Client: My target is an HTH gntR-type domain-containing protein from Gammaproteobacteria: MSSANSVSHEIARCLRNEILRGHYRVGERLSSERDLSTRFAASRGAVREALLQLEQLGIISIQPGGVRVQSINSASLAILGPLMALNELPDGSIVDQFLQVFGLLTSSTAKSSVEKASAEQLSHMQELVAKLAEQSEQSQLVQVMPIKLLEYMTGVDDNLVLRLIGNDLKEHFVEQMLKVGVKPQLQLEVGPKLFKALSLSLAQKNGDAAAKAFQEYFDQLRLSVMDALELKKENYSQA

My starting design is a 70-residue minibinder: DPRLERVLRAADEARTSEQADDALNSLWIWAQFSKLSDREGTRRALDAMEELAVRYEEFKAEEARRSGGS

This is the structural model for those sequences.
């Protein structure tokens, strides 16, 4: 059982990576279960389980006439981790798109949390911003995202869908960024600018202003990450 | 989380300003893009960053004295 389960995961991983690398045309029929069983030296049961895993990812369609490759546009969000892990350096367009979405989620959370906040909750947000503003004048905190503030805002917003999306997006992005070792360089004024804008928005209980402040912060973060990734690609190709 | 544990270990083992800067960057990446509902991991990363930032400045100062004294 565990051996067959392990074998099915290896088959699924191999075929998934072939599909994601574009080895098959959209609509192309995969080899039969029998032929795949021969190719992988595995039972038909293990092959069938692997195909079910691929269908759950949305990259194949199992039909009476055979198994066919589907466009990655039809795929589950679950393919993002595998997609980023295909190569030594992640694809820049995928990294950029991920960061755009991450910024949108954070901005939405900020707006909603400020608008929903009780007077006590708003006061606590203001306290957190004041601490961050004070700390940002001491240099090293320019690189620190206001994580405690965002954690608190996420709790106030209490949006299960955004929370689950955030959970699904993290693993392979974080792993790939850590593996590659990109060092984003934010300009010194970025943190203080964020905390000043947040302080004003909270004083007015202005959710739109809070969202705009975070969007501007994440736009700068995104550009710095993309610059750092491009530098890594240049150094890699010159080695 | 094995990734966080690796980064925390690197932070604890840092002995130069360069090692500390590398570890600070890794902690920052983890915290910036990690799952926000991981409150314990987040707390540990933030505590480590704050502590390492102090040591980073100490390493820089010591390294400057050694090069400036020659």
């Amino acid at each position: 059982m565990s051996s067959a389960n392990s074998v099915s995961h290896e088959i699924a991983r191999c075929l998934r990576n072939e599909i994601l690398r574009g080895h098959y045309r959209v609509g192309e029929r995969l080899s039969s279960e029998r032929d795949l069983s021969t190719r992988f030296a595995a039972s038909r049961g293990a092959v069938r389980e692997a195909l079910l895993q691929l269908e759950q990812l949305g990259i194949i369609s199992i039909q009476p006439g055979g198994v066919r490759v589907q466009s990655i546009n039809s795929a589950s969000l679950a393919i993002l981790g595998p997609l980023m892990a295909l190569n030594e350096l992640p694809d820049g367009s995928i990294v950029d798109q991920f960061l755009q979405v991450f910024g949108l989620l954070t901005s939405s959370t900020a707006k909603s949390s400020v608008e929903k906040a009780s007077a006590e909750q708003l006061s606590h947000m203001q306290e957190l911003v004041a601490k961050l503003a004070e700390q940002s004048e001491q240099s090293q905190l320019v690189q620190v995202m206001p994580i405690k503030l965002l954690e608190y805002m996420t709790g106030v917003d209490d949006n299960l869908v955004l929370r689950l999306i955030g959970n699904d997006l993290k693993e392979h992005f974080v792993e790939q960024m850590l593996k590659v070792g990109v060092k984003p360089q934010l300009q010194l004024e970025v943190g203080p600018k964020l905390f000043k804008a947040l302080s004003l928005s909270l004083a007015q209980k202005n959710g739109d202003a809070a969202a705009k402040a975070f969007q501007e912060y994440f736009d700068q973060l995104r550009l710095s990450v993309m610059d750092a990734l491009e530098l890594k690609k240049e150094n890699y190709s010159q080695a | 989380d094995p990734r966080l544990e690796r980064v925390l270990r690197a932070a604890d083992e840092a002995r130069t300003s360069e090692q500390a800067d590398d570890a600070l960057n890794s902690l920052w990446i983890w915290a910036q893009f990690s799952k926000l509902s991981d409150r314990e991991g987040t707390r540990r990363a933030l505590d480590a960053m704050e502590e390492l930032a102090v040591r980073y400045e100490e390493f820089k100062a010591e390294e400057a004295r050694r090069s400036g004294g020659s």

How does it sit?

Consultant: The structures and outcomes here are computed rather than measured, with each effect coming from a comparison of predicted interfaces. The binder's second helix lays W28, I29 and F33 against a largely hydrophobic target surface that includes F102, F173, M177, L178 and L221. Around it, binder R3 forms a salt bridge with target E171, binder D21 and D22 with target K183, and binder R39 with target E151.

Client: Each mutant builds on the best design so far and is compared with it. Does W30Y make a better or a worse binder?

Consultant: Neither; it is predicted to stay comparable. In helix 2, tryptophan rests against target V174, while tyrosine only grazes V174 and L178. The larger ring seems dispensable, and the starting design stays.

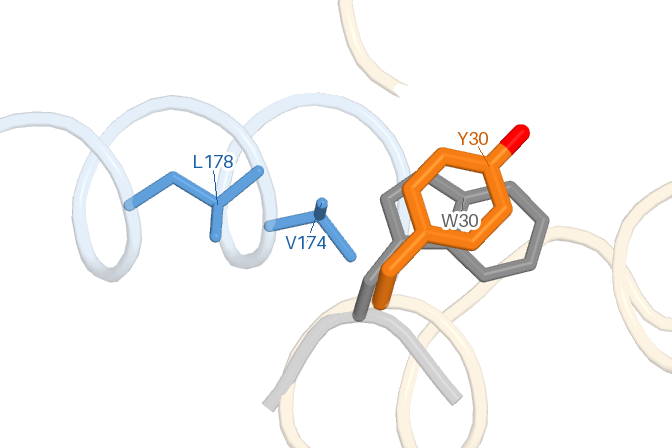
W30Y beside target V174 and L178, with the old side chain gray, the new one orange and target residues blue. These views use one predicted model apiece and draw its polar contacts as dashes; a bond that most other predictions lack is treated as absent in the text.

Client: Is I29L an upgrade?

Consultant: No, more of a predicted sidegrade, so it is not kept. This helix 2 position holds on to target L178 and trades M177 and V182 for P184. Either hydrophobic shape appears to suit the patch.

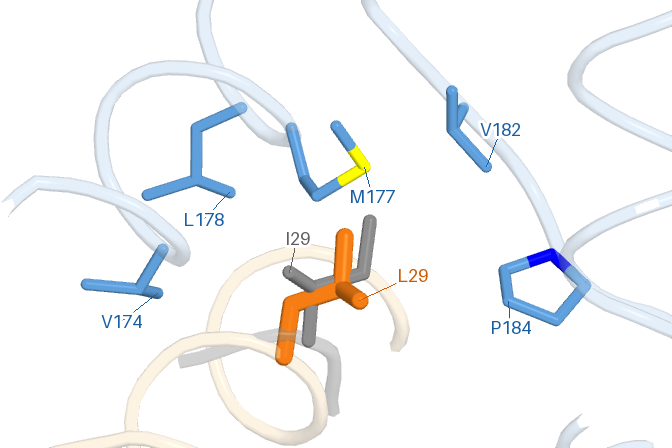
I29L with target M177, L178, V182 and P184.

Client: I only have budget for mutants that improve binding. Does L36I qualify?

Consultant: It doesn't; modelled binding is flat. In the loop between helices 2 and 3, leucine skims target E151 and T154. Isoleucine sits more snugly against both, but without a clear benefit, so leucine stays.

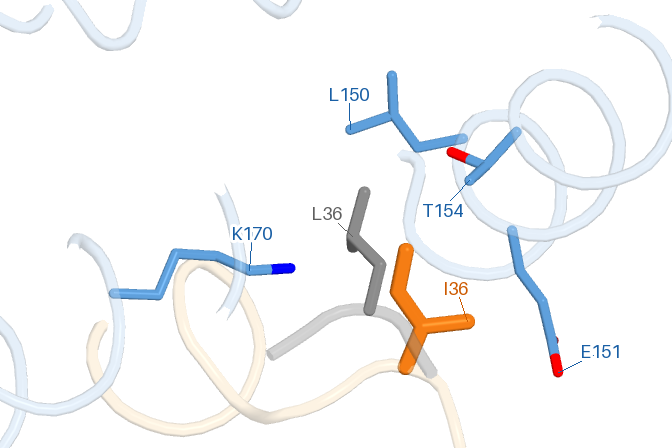
L36I near target E151 and T154.

Client: Real talk, is A53N bad news for binding?

Consultant: No, the prediction is neutral. Alanine in helix 3 just brushes target Q140, and asparagine just brushes S139. The position probably lies too near the edge for this change to matter, and it is dropped.

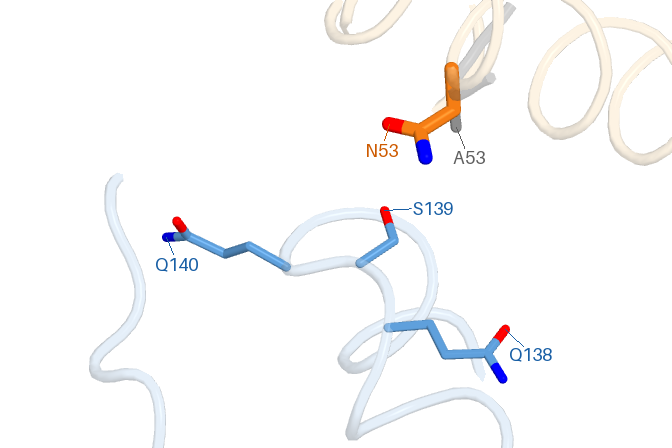
A53N alongside target Q138, S139 and Q140.

Client: Classify the effect of Q32M on binding as increased, decreased or unchanged.

Consultant: Increased, in the prediction. Glutamine in helix 2 hydrogen-bonds to target Y217 and leans on L221, whereas methionine settles among target F102, I147 and F218. A flexible, nonpolar chain likely suits these greasy neighbours well enough to outweigh the lost hydrogen bond. Nearby, binder K35 leaves target N167 and meets T106 and L150. Q32M is carried forward.

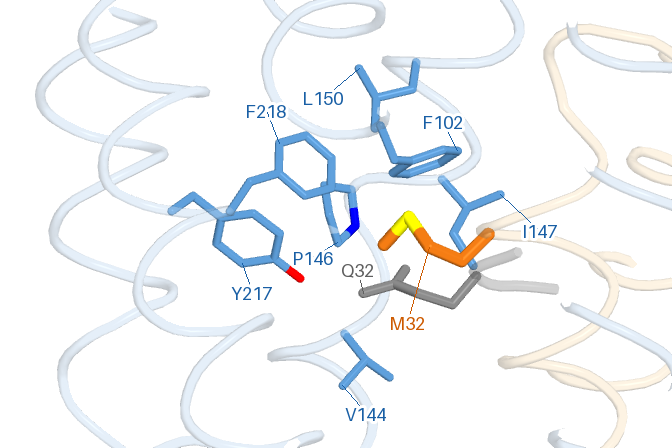
Q32M among target F102, I147, Y217 and F218.

Client: Does L46Y turn that into a better or a worse binder?

Consultant: A worse binder, as modelled, so leucine stays. Both side chains reach from helix 3 to target I147 and K148, so the local contacts don't explain the drop. Elsewhere, some contacts form and others go, including binder R3's hydrogen bond to the backbone of target E171. The bulkier ring may be hard to accommodate.

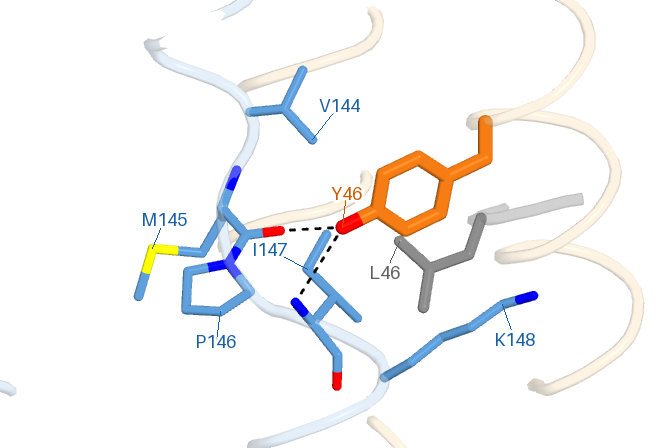
L46Y next to target I147 and K148.

Client: Is F33Q an upgrade?

Consultant: No, a large predicted downgrade, and it is discarded. Phenylalanine in helix 2 nestles against target L99, F102 and F173. The mutant cannot be placed reliably on the target, so its contacts are unknown. My inference is that a smaller, polar amide cannot replace an aromatic anchor in this hydrophobic cluster.

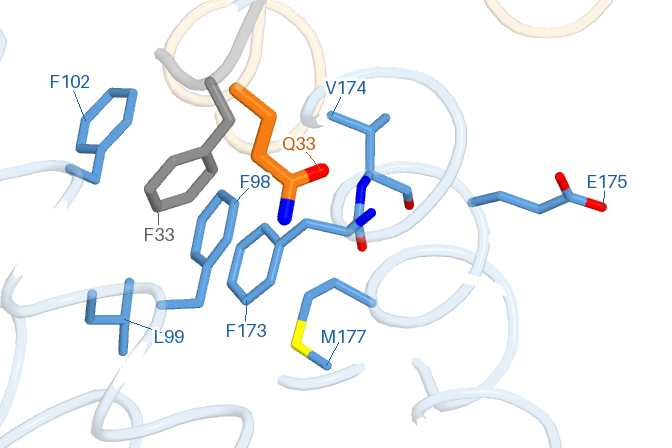
F33Q, with the mutant laid onto the earlier design's pose, among target L99, F102 and F173.

Client: Does I29E earn a place in my budget?

Consultant: It doesn't; expected binding goes down. Isoleucine lies against target M177 and L178, while with glutamate no trustworthy arrangement of the complex emerges. Since leucine is tolerated here, the likely trouble is putting a charge on a nonpolar surface. Isoleucine remains.

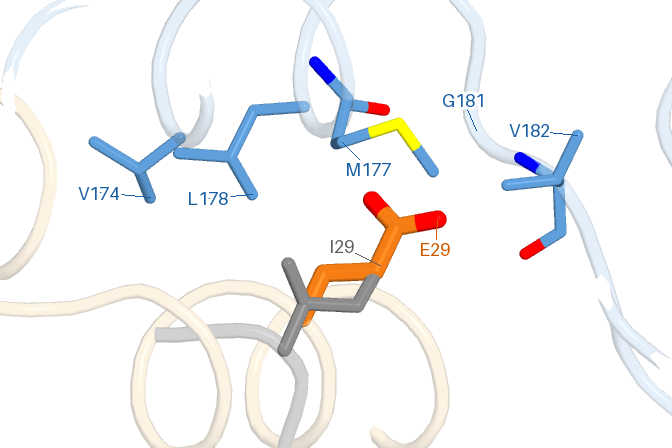
I29E near target M177, L178 and V182.

Client: Is M32R bad news for binding?

Consultant: Yes, predicted binding suffers badly. Methionine fits against target F102, I147 and F218, but the arginine mutant has no dependable placement. With methionine ahead of glutamine and far ahead of arginine, this pocket appears to favor a nonpolar occupant and resist a buried charge. Methionine is retained.

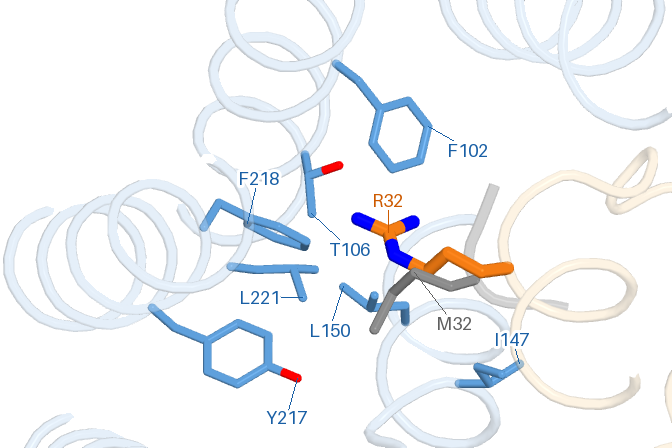
M32R with target F102, I147 and F218.

Client: How would you classify binding after M49Y: increased, decreased or unchanged?

Consultant: Increased, as computed. In the best design so far, this helix 3 methionine has no consistent hold on the target. Tyrosine lies against target L141 and V144 and hydrogen-bonds to the backbone of Q140, while binder F33 also picks up target V174 and M177. A rigid ring may cover this patch more steadily than a flexible chain. M49Y joins Q32M.

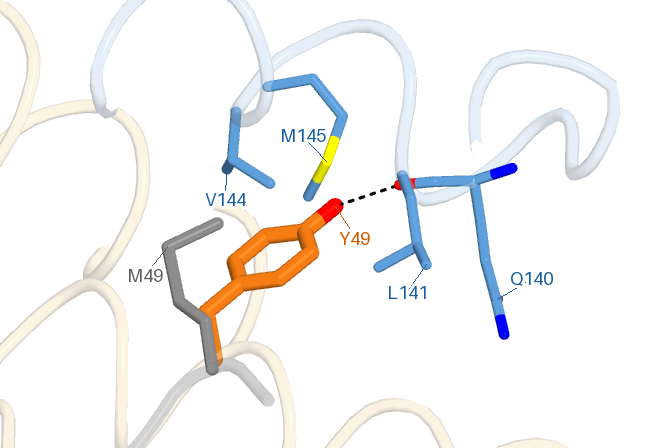
M49Y beside target Q140, L141 and V144.

Client: Is the binder better or worse with L46F?

Consultant: Far worse, by prediction. Leucine touches target V144, I147 and K148; phenylalanine loses I147, and the binder shifts on the target. Binder N25 also loses its hydrogen bond to the backbone of target G181. Both aromatic replacements at position 46 fare poorly, which suggests a space shaped for leucine, and leucine stays.

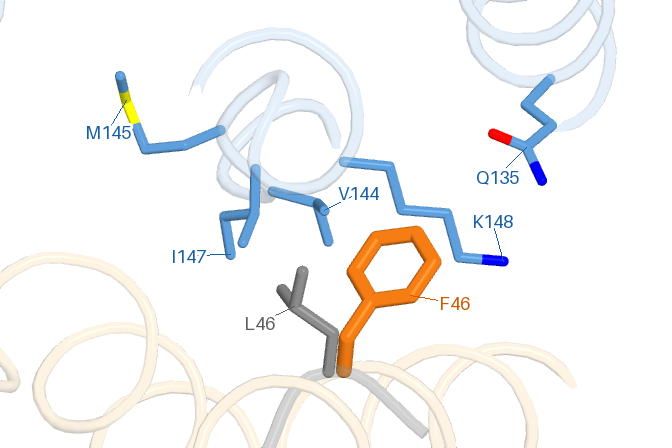
L46F alongside target V144, I147 and K148.

Client: Is K35H an upgrade?

Consultant: Yes, a predicted upgrade. The loop lysine contacts target F102, T106, I147 and L150, with a backbone hydrogen bond to target T154. Histidine keeps all of these except I147 and adds a hydrogen bond to T106. A compact, mostly neutral ring plausibly suits this largely nonpolar site while satisfying the threonine's hydroxyl. K35H is carried forward with Q32M/M49Y.

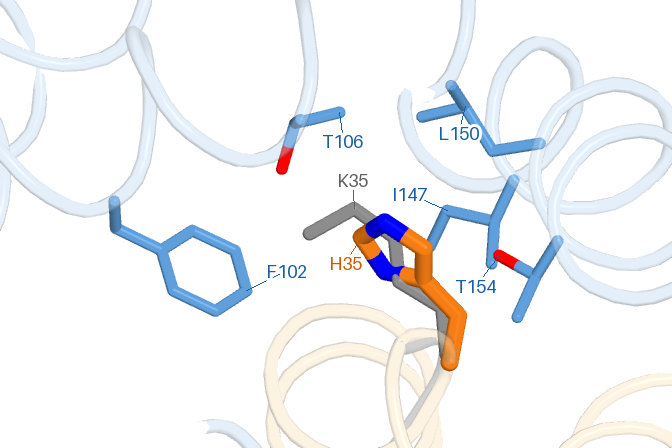
K35H among target F102, T106, I147, L150 and T154.

Client: Does S34G qualify for the budget?

Consultant: It doesn't; computed binding is flat. At the end of helix 2, serine and glycine each make only glancing contact with target K170. The hydroxyl seems to contribute little, and the change is left out.

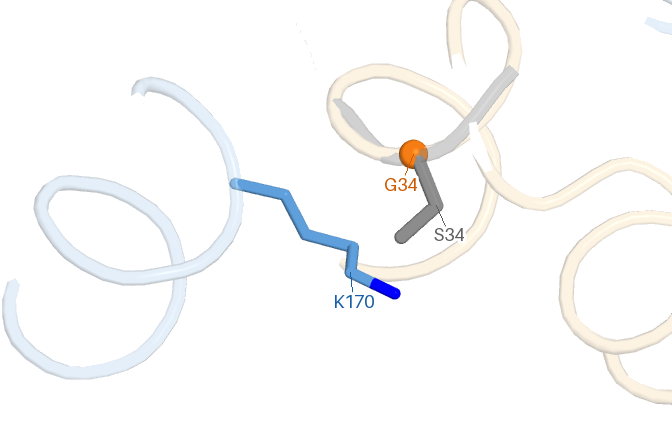
S34G near target K170.

Client: Frankly, is D22N bad news?

Consultant: No, it's neutral news in the prediction. Aspartate in helix 2 forms a salt bridge with target K183, and asparagine hydrogen-bonds to the same lysine. A neutral partner may suffice, particularly with binder D21 next door. Aspartate is retained.

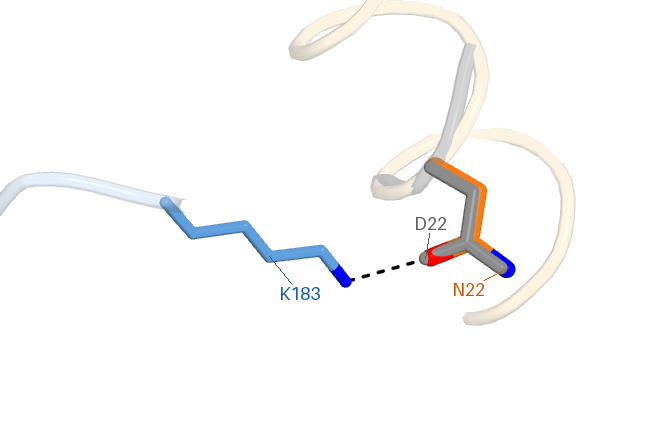
D22N beside target K183.

Client: Classify Y49H for me: is binding increased, decreased or unchanged?

Consultant: Essentially unchanged, as modelled. In the best design so far, tyrosine rests on target L141 and V144, and histidine does likewise. That suggests a ring covering the patch matters more than tyrosine's hydroxyl. Tyrosine stays.

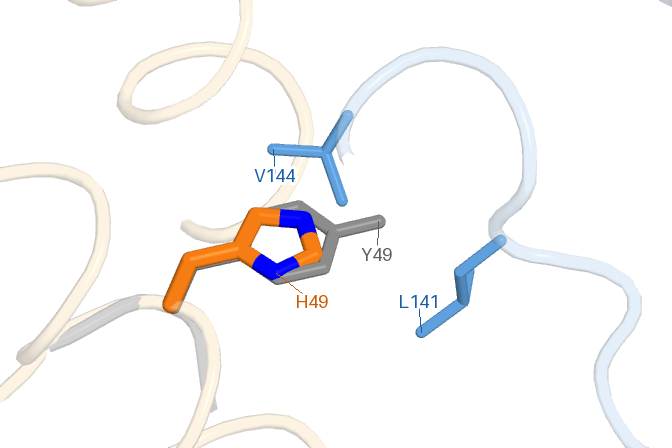
Y49H with target L141 and V144.

Client: Which design comes out best overall?

Consultant: Q32M/K35H/M49Y, which is predicted to bind far better than the starting design and has a confidently modelled interface. Its sequence is: DPRLERVLRAADEARTSEQADDALNSLWIWAMFSHLSDREGTRRALDAYEELAVRYEEFKAEEARRSGGS

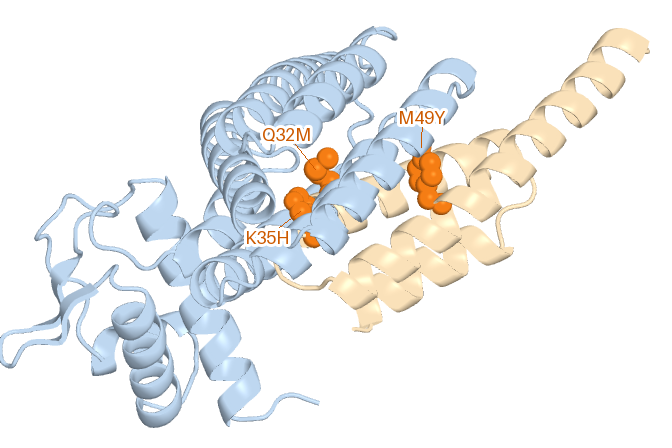
The whole final complex, with the target pale blue, the binder pale orange and the Q32M/K35H/M49Y side chains as orange spheres.

Client: So what does this target want from a binder?

Consultant: The predictions favor a hydrophobic face on helix 2: isoleucine or leucine at 29 against target L178, methionine at 32 against target I147 and F218, and phenylalanine at 33 among target L99, F102 and F173. In the loop, they favor histidine at 35, which combines packing with a hydrogen bond to target T106. On helix 3, they favor leucine at 46 and a ring, tyrosine or histidine, at 49 over target L141 and V144.

Salt bridges to target K148, E151, K170, E171, E175 and K183 surround that core, although a neutral partner does about as well at binder position 22. The changes tried at binder positions 30, 34, 36 and 53 make little predicted difference. What the predictions disfavor is a charge like glutamate at 29 or arginine at 32, a polar replacement like glutamine at 33, and an aromatic ring at 46.